Student: The target is a DUF3806 domain-containing protein from an Acidobacteriota bacterium.

Target sequence: MNQLKAIEENAELVINGVGRMCGVQLDYDEKSVEWLDGYIKRNRKDFDEKTVEKMTNILGSFLGECIRRNFGGEWKISENGFGIIFDSKNAVYPFAKTEKHLRNGSEDSIVGLYKMIPVVFNK

Starting antibody Fv: VH: DVQLQESGPSLVKPSQTLSLTCSVTGDSIRKGPRSWIRKFPGNRLEYMGFVTYTGNARYNPSLKSRISITRDTSKNQYYLDLNSVTTEDTATYYCANHNSDYWGQGTLVTVSA VL: DIVLTQSPATLSVTPGNSVSLSCRASQSVDDFLHWYQQKSHESPRLLIKYATPLESGIPSRFSGSGSGTDFTLSINSVETEDFGMYFCQQKQNRISTFGGGTKLEIK

Here is the predicted structure of the unmutated complex.
């Protein structure tokens, strides 16, 4: 299975599925990551385990594609897991971060990860 | 099929601005950063820089004061402007996607009086 | 800047024989090293990303090895379509650099 194709399709589900259901126009940008951060905050406590797993895949794909498209990097399997690798020193792990946000709340905010990249990685 | 095609002048005079366009078909430039790379006579490759989907750009420090890379997502195109050229800027210019797995055909630009 | 030194500059080989091309980095790039082939009048073609994995569609006679500072591209049983230029590229830095290339030519 082409894992990158699946990621792209899952990311489009955020725009065409979650966005349409909620009546909001989403794109691969910071404003949409902020909207999704709020979406998780409003809904996460109502998600069962099956929904958390599904949303991790869908929202993690979207977060990763926002990052890759706007700051660069490449999806890669590394010793630290599957993530967006910018260089030998700088990587992020959107699926892991999204799952933590869904399970733990705002202390693991996806928008926090997104906003740190241009500041910390100088991207 | 993904295709990238460079277009622009083949001859530019010293001190002028070299302007090139990359037209992309079969893929959307909203899918990631887009690069310019040049190959000098003698087969030396130089990575010039890239522009992201939202318009942020990063440049090779050797070119930073002279280079601008921009894009127009509605036209599915991105652009290279290189100011104040000299004969040392004579090269074949390529556009490529971020992962460098798709390259344009290349266009030779000669800088000569 | 990270300097990549490729050797030899030119490598002459009879088809059917095997060759190895060297790329040495001035400092560690871990596995962030890519290999390209460029034949006359063609654009570069990506062969290997991240030191060892072959890209889709690349013949299995190509292989990559190494990490850190010393990298090798090997071609087992060179075929006539393999002649041309070979470049390494590091992507450890935001702005990457290329090696000077090795010309693979018929003996």
């Amino acid at each position: 299975m082409n894992q990158l194709k699946a990621i792209e399709e899952n990311a489009e589900l955020v725009i065409n599925g979650v966005g349409r259901m909620c009546g909001v126009q989403l794109d691969y940008d910071e404003k949409s990551v902020e909207w999704l951060d709020g979406y998780i905050k409003r809904n996460r406590k109502d998600f069962d385990e099956k929904t958390v797993e599904k949303m991790t895949n869908i929202l993690g794909s979207f977060l990763g594609e926002c990052i890759r498209r706007n700051f660069g990097g490449e999806w890669k399997i590394s010793e630290n897991g599957f993530g967006i690798i910018f260089d030998s020193k700088n990587a992020v792990y959107p699926f892991a971060k999204t799952e933590k946000h869904l399970r733990n709340g705002s202390e693991d905010s996806i928008v926090g990860l997104y906003k740190m990249i241009p500041v910390v990685f100088n991207k | 099929d993904v295709q990238l095609q460079e277009s622009g002048p083949s001859l530019v005079k010293p001190s002028q601005t070299l302007s090139l366009t990359c037209s992309v078909t079969g893929d959307s430039i909203r899918k990631g950063p887009r690069s310019w790379i040049r190959k000098f006579p003698g087969n030396r490759l130089e990575y010039m820089g890239f522009v992201t989907y939202t318009g942020n750009a990063r440049y090779n420090p050797s070119l930073k004061s002279r280079i601008s890379i921009t894009r127009d997502t509605s036209k599915n195109q991105y652009y290279l402007d290189l100011n104040s050229v000299t004969t040392e800027d004579t090269a074949t210019y390529y556009c490529a996607n971020h992962n460098s797995d798709y390259w344009g055909q290349g266009t030779l630009v000669t800088v000569s009086a | 800047d990270i300097v990549l030194t490729q050797s030899p500059a030119t490598l002459s080989v009879t088809p059917g024989n095997s060759v190895s091309l060297s790329c040495r980095a001035s400092q560690s790039v871990d596995d962030f090293l890519h290999w390209y082939q460029q034949k006359s009048h063609e654009s570069p073609r990506l062969l290997i990303k991240y030191a060892t994995p072959l890209e889709s569609g690349i013949p299995s006679r190509f292989s990559g090895s190494g990490s850190g500072t010393d990298f090798t591209l090997s071609i087992n049983s060179v075929e006539t379509e393999d002649f041309g230029m070979y470049f390494c590229q590091q992507k450890q830095n935001r702005i990457s650099t290329f090696g000077g290339g090795t010309k693979l030519e018929i003996k």

Tutor: Every structure and binding outcome discussed here is computed rather than measured.

Student: Numbering each chain sequentially, what does the first trial, VL Phe32Ile in CDR-L1, do?

Tutor: The modelled interaction gets weaker. Phe32 lies against the target's Ile85, Asp87 and Ser88, whereas the isoleucine variant has no reliable pose. A branched side chain probably cannot replace the ring's broad surface.

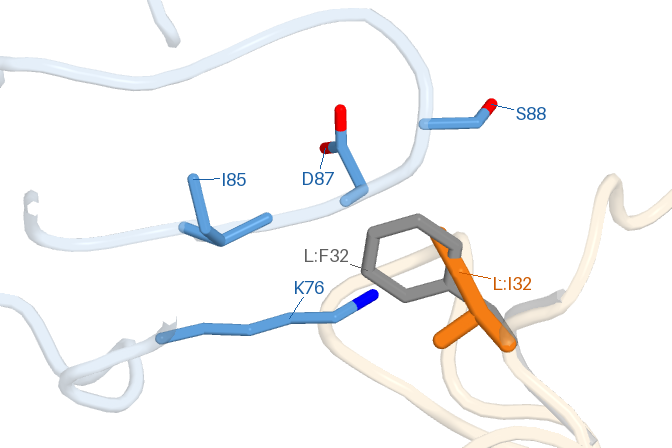
VL Phe32Ile overlaid on the earlier pose near Ile85, Asp87 and Ser88, with the old side chain gray, the new one orange and target residues blue. Here and below, any dashes link polar atoms that lie close in one sampled model; the description keeps to bonds found in a majority of the models.

Student: What about VL Lys49Asn, in the framework?

Tutor: It is predicted to be deleterious. Lys49 forms a salt bridge with Glu74 on a target strand, which a shorter, neutral asparagine cannot reproduce. The variant's placement is too uncertain to describe new contacts.

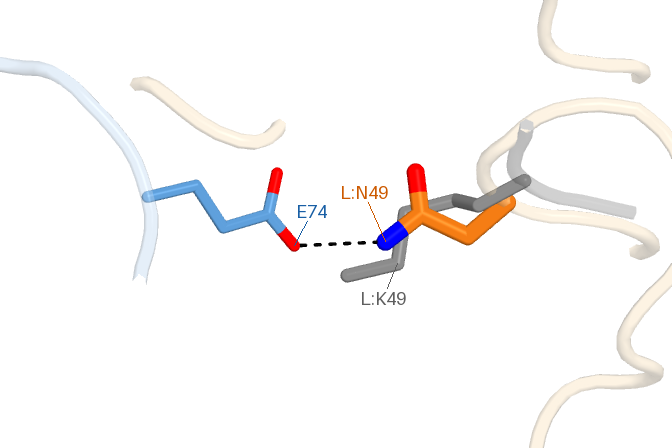
VL Lys49Asn beside the target's Glu74.

Student: And VH Thr54Asn, in CDR-H2?

Tutor: The modelled interaction gets much stronger, and this becomes the template, the design that further edits build on. Both residues touch the target's Asn70 and hydrogen-bond to it through backbone and side chain, while VH Arg58 loses contact with target Lys123. These contacts do not explain the gain.

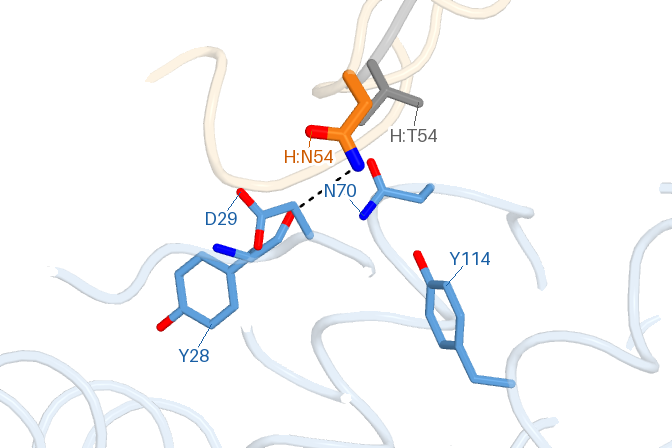
VH Thr54Asn among the target's Tyr28, Asp29 and Asn70.

Student: How does VH Lys31Glu, in CDR-H1, fare?

Tutor: It is predicted to be highly damaging. Lys31 pairs with the target's Glu8 and rests against Arg69. Glutamate keeps only the backbone hydrogen bond to Arg68 and brings negative charge near Glu8 and Glu65, so attraction likely turns into repulsion.

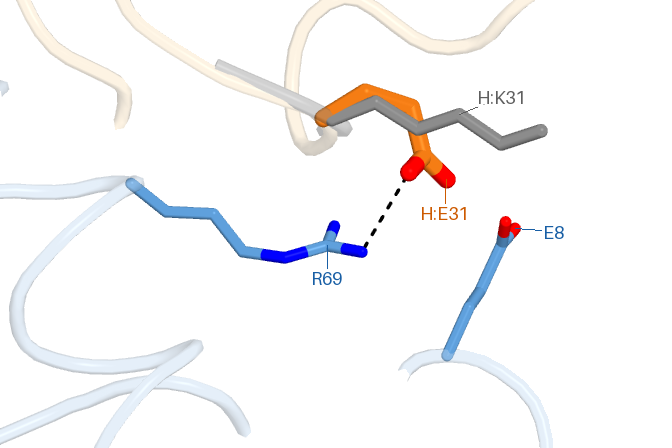
VH Lys31Glu with the target's Glu8 and Arg69.

Student: What happens with VH His98Tyr, in CDR-H3?

Tutor: This edit is predicted to be beneficial and joins the template. His98 only grazes the target's Gly72 and Gly73, while tyrosine settles against Gly72. Glycine leaves the loop's backbone exposed, which the larger ring plausibly covers better.

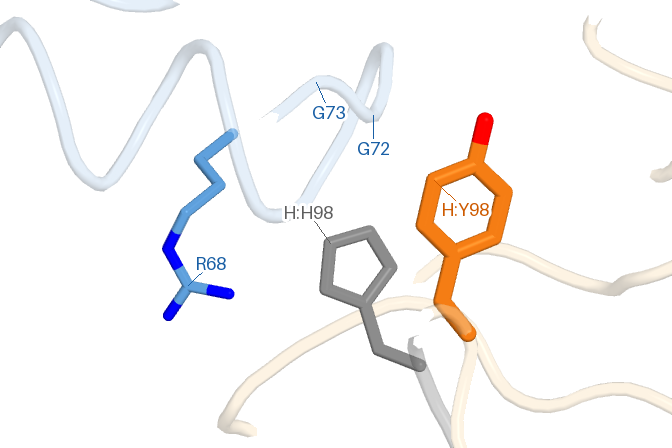
VH His98Tyr near the target's Gly72 and Gly73.

Student: And VH Arg30His, in CDR-H1?

Tutor: Binding weakens in the model. Histidine preserves the backbone hydrogen bond to the target's Arg69 but loses the salt bridge to Asp27. Shorter and mostly uncharged, it seems a poor partner for that carboxylate.

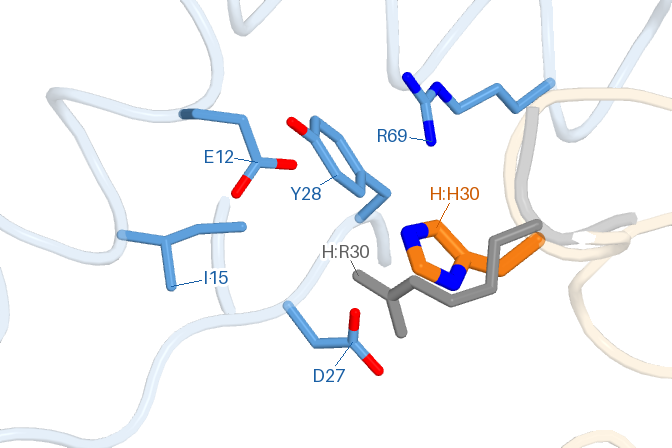
VH Arg30His with the target's Glu12, Asp27 and Arg69.

Student: What does VH Arg30Asp do at the same position?

Tutor: It is predicted to be strongly deleterious. Aspartate keeps the backbone bond and gains a salt bridge with the target's Arg69, but the Asp27 pairing disappears, as does VL Gln92's bond to the backbone of target Ser88. Both replacements suggest that positive charge toward Asp27 matters, and a new salt bridge need not compensate.

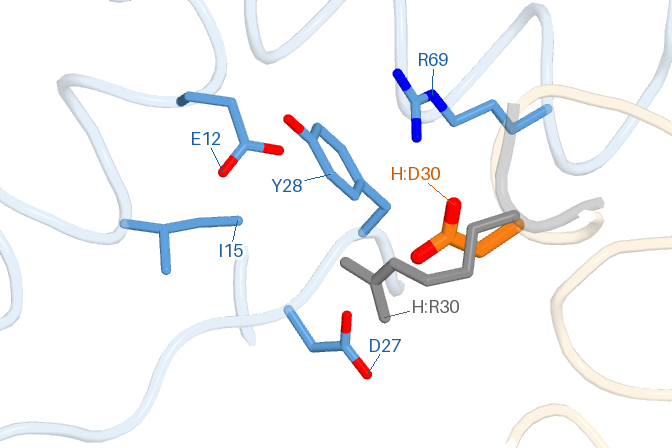
VH Arg30Asp near the target's Glu12, Asp27 and Arg69.

Student: How about VL Gln92Tyr, in CDR-L3?

Tutor: The modelled interaction gets much weaker. Glutamine hydrogen-bonds to both the side chain and backbone of the target's Ser88. Tyrosine keeps the side-chain bond and adds packing, but gives up the backbone bond. A slim amide, able to donate and accept, apparently suits this loop better.

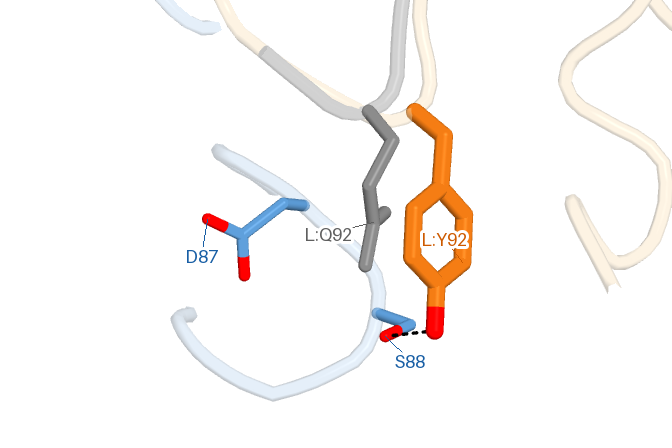
VL Gln92Tyr beside the target's Asp87 and Ser88.

Student: What comes of VL Phe32Val?

Tutor: The prediction is severely damaging. Of the ring's partners on the target, valine retains Asp87 but loses Ile85 and Ser88, and VL Asp31 and Tyr50 both let go of target Lys76. Gains elsewhere, including VH Pro33 against target Gly72, do not compensate. The ring may help seat its neighbours too.

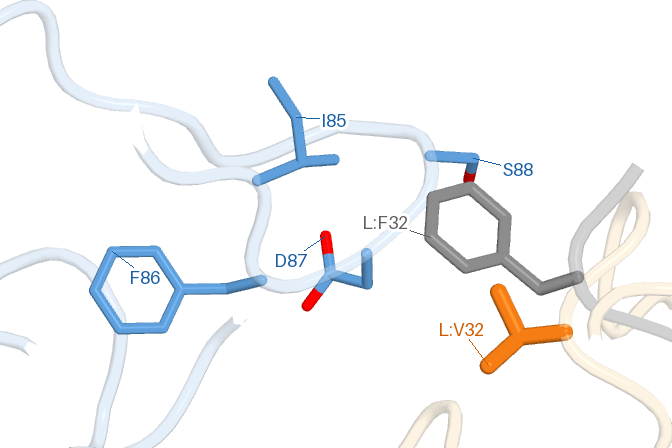
VL Phe32Val with the target's Ile85, Asp87 and Ser88.

Student: And VH Asn54Tyr?

Tutor: Predicted binding becomes far weaker. Tyrosine hydrogen-bonds to the target's Asp27 and Asp29 and lies against Tyr28 and Asp29, but abandons Asn70. Neighbouring VH Tyr53 also loses its hold on target Tyr28 and Arg69, suggesting that the bulky ring displaces CDR-H2.

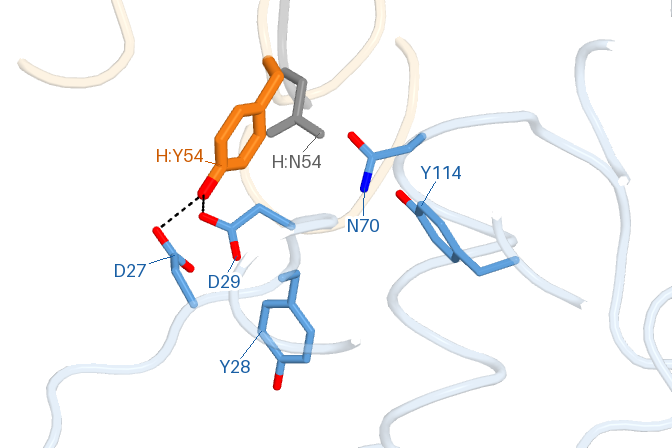
VH Asn54Tyr among the target's Asp27, Tyr28, Asp29 and Asn70.

Student: What is the outcome of VH Lys31Arg?

Tutor: It is predicted to be neutral, so the template keeps lysine. Arginine maintains the salt bridge to the target's Glu8 and the backbone bond to Arg68, though not the Arg69 packing, while VL Arg94 gains a hydrogen bond to target Asn122. Considering the glutamate result too, charge seems more important here than exact shape.

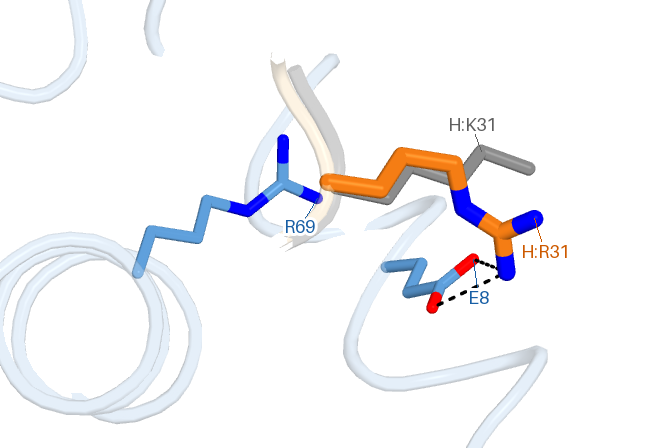
VH Lys31Arg beside the target's Glu8 and Arg69.

Student: And VL Phe32Thr?

Tutor: That is predicted to be very deleterious. Small, polar threonine makes no lasting contact where the ring covered the target's Ile85, Asp87 and Ser88, and VL Gln92 loses its bond to Ser88's backbone. Like isoleucine and valine, it probably offers too little reach and flat surface.

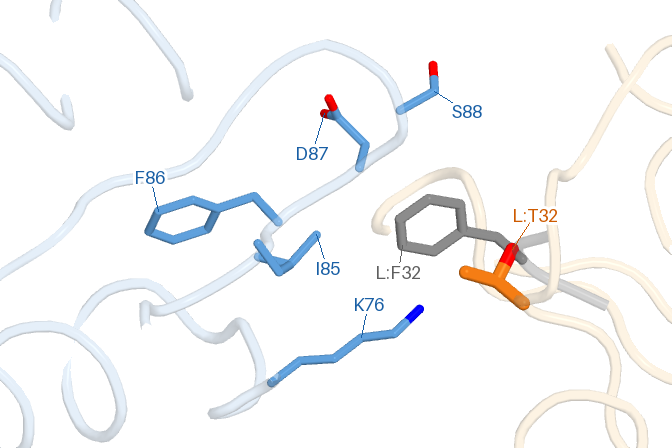
VL Phe32Thr near the target's Ile85, Asp87 and Ser88.

Student: What does VL Arg94Tyr, in CDR-L3, bring?

Tutor: It is predicted to be advantageous and is carried forward. Arg94 sits against the target's Lys123, putting positive charges together. Tyrosine instead packs against target Phe71 and hydrogen-bonds to its backbone, although VH Lys31 loses contact with target Arg69. Relieved repulsion and the new contacts may both contribute.

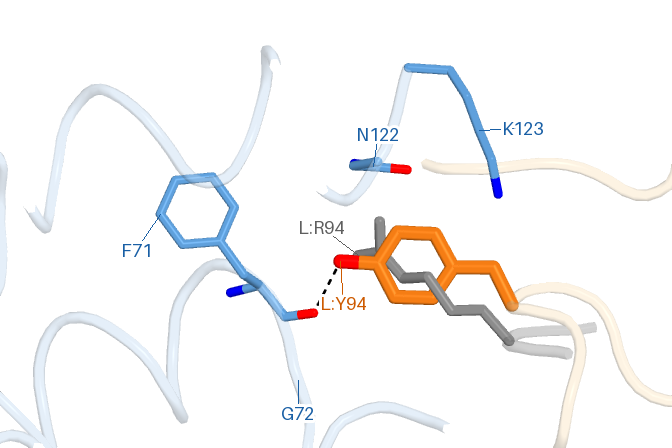
VL Arg94Tyr with the target's Phe71, Asn122 and Lys123.

Student: How does VH Tyr53Ile, in CDR-H2, turn out?

Tutor: The modelled interaction weakens. Isoleucine keeps the packing and backbone bond with the target's Arg69, but loses tyrosine's hydrogen bond to Asp27 and its packing on Asp27 and Tyr28. VH Asn54 also loses bonds to target Tyr28 and Asn70, and VL Tyr94 leaves target Phe71. The ring and hydroxyl appear to help anchor this region.

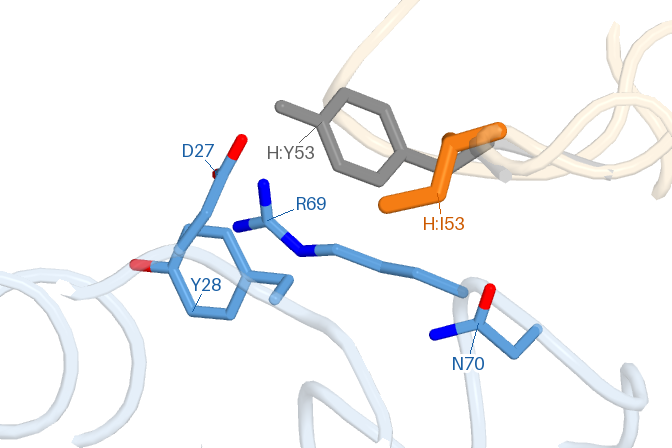
VH Tyr53Ile among the target's Asp27, Tyr28 and Arg69.

Student: What about VH Asn54Thr, restoring the starting residue?

Tutor: It is predicted to be strongly damaging. In this template, Asn54 bonds to the backbone of the target's Tyr28 as well as to Asn70. Threonine holds Asn70 and touches Asp29 but misses the Tyr28 bond. Asparagine's longer reach may let it bridge both sites.

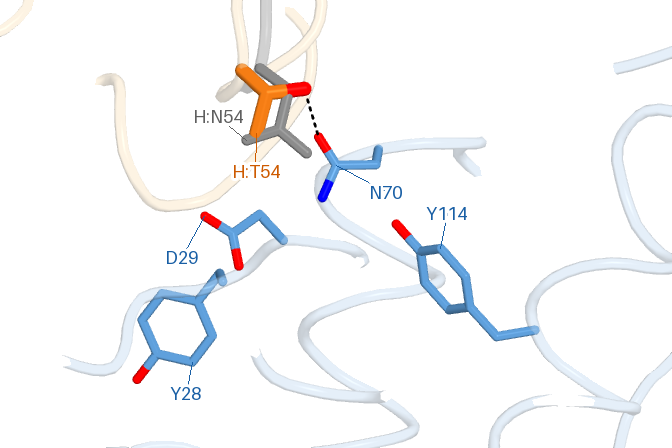
VH Asn54Thr near the target's Tyr28, Asp29 and Asn70.

Student: And VH Asn54His?

Tutor: Here the modelled interaction gets far weaker. Histidine keeps the side-chain bonds to the target's Tyr28 and Asn70 and touches Asp29, but its own backbone no longer bonds to Asn70. VL Tyr94 slips off target Phe71, while VH Lys31 regains target Arg69. Reaching Tyr28 is apparently insufficient, and asparagine may fit best because it makes all these bonds together.

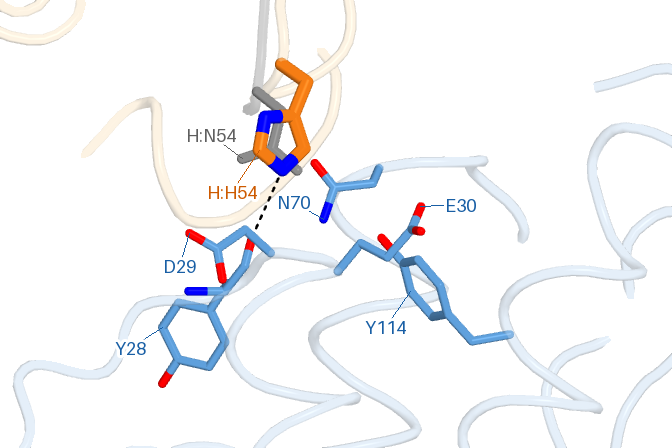
VH Asn54His with the target's Tyr28, Asp29 and Asn70.

Student: What does VL Tyr50Phe, in CDR-L2, do?

Tutor: The edit is predicted to be deleterious. Phenylalanine still lies against the target's Glu74 and Lys76 but cannot hydrogen-bond to Glu74. Since only the hydroxyl is removed, that bond is the likely reason for the difference.

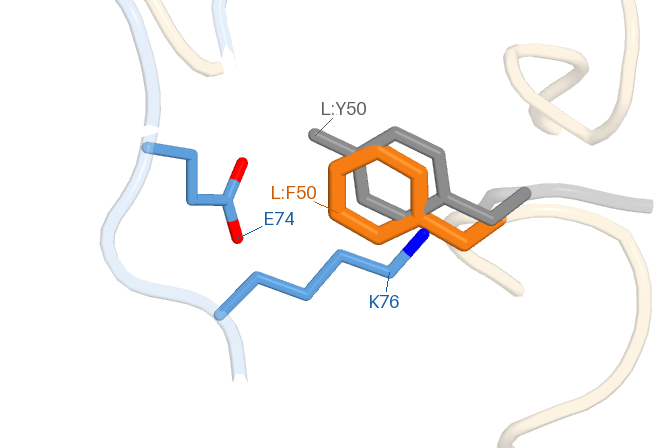
VL Tyr50Phe beside the target's Glu74 and Lys76.

Student: Which design is best overall?

Tutor: The one combining VH Thr54Asn/His98Tyr with VL Arg94Tyr. Its interface is modelled with confidence, and its predicted binding is much stronger than the starting antibody's.

Final sequence: VH: DVQLQESGPSLVKPSQTLSLTCSVTGDSIRKGPRSWIRKFPGNRLEYMGFVTYNGNARYNPSLKSRISITRDTSKNQYYLDLNSVTTEDTATYYCANYNSDYWGQGTLVTVSA VL: DIVLTQSPATLSVTPGNSVSLSCRASQSVDDFLHWYQQKSHESPRLLIKYATPLESGIPSRFSGSGSGTDFTLSINSVETEDFGMYFCQQKQNYISTFGGGTKLEIK

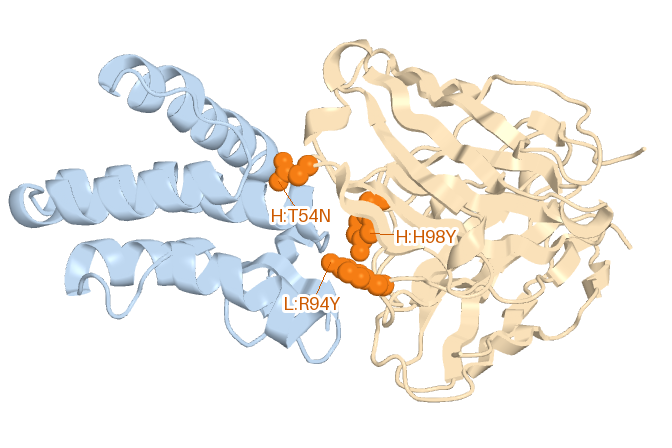
The whole final complex, with the target pale blue, the binder pale orange and side chains changed from the start as orange spheres.

Student: So what does this target want from a binder?

Tutor: The predictions favor positive side chains facing its acidic residues: arginine at VH 30 for Asp27 and Glu12, lysine or arginine at VH 31 for Glu8, and lysine at VL 49 for Glu74. They favor compact amides where hydrogen bonds must fit closely, with VH Asn54 bridging the target's Tyr28 and Asn70, and VL Gln92 holding its Ser88.

Aromatic rings supply much of the modelled packing. VL Phe32 covers the target's Ile85, Asp87 and Ser88, and VH Tyr98 covers its Gly72. Tyrosines at VH 53, VL 50 and VL 94 also hydrogen-bond to the target's Asp27, Glu74 and Phe71 backbone, respectively.

The predictions argue against acidic residues at VH 30 or 31, smaller side chains at VL 32, and removing the hydroxyl at VL 50. They also disfavor arginine at VL 94 beside the target's Lys123, threonine at VH 54, and rings in place of the amides at VH 54 and VL 92.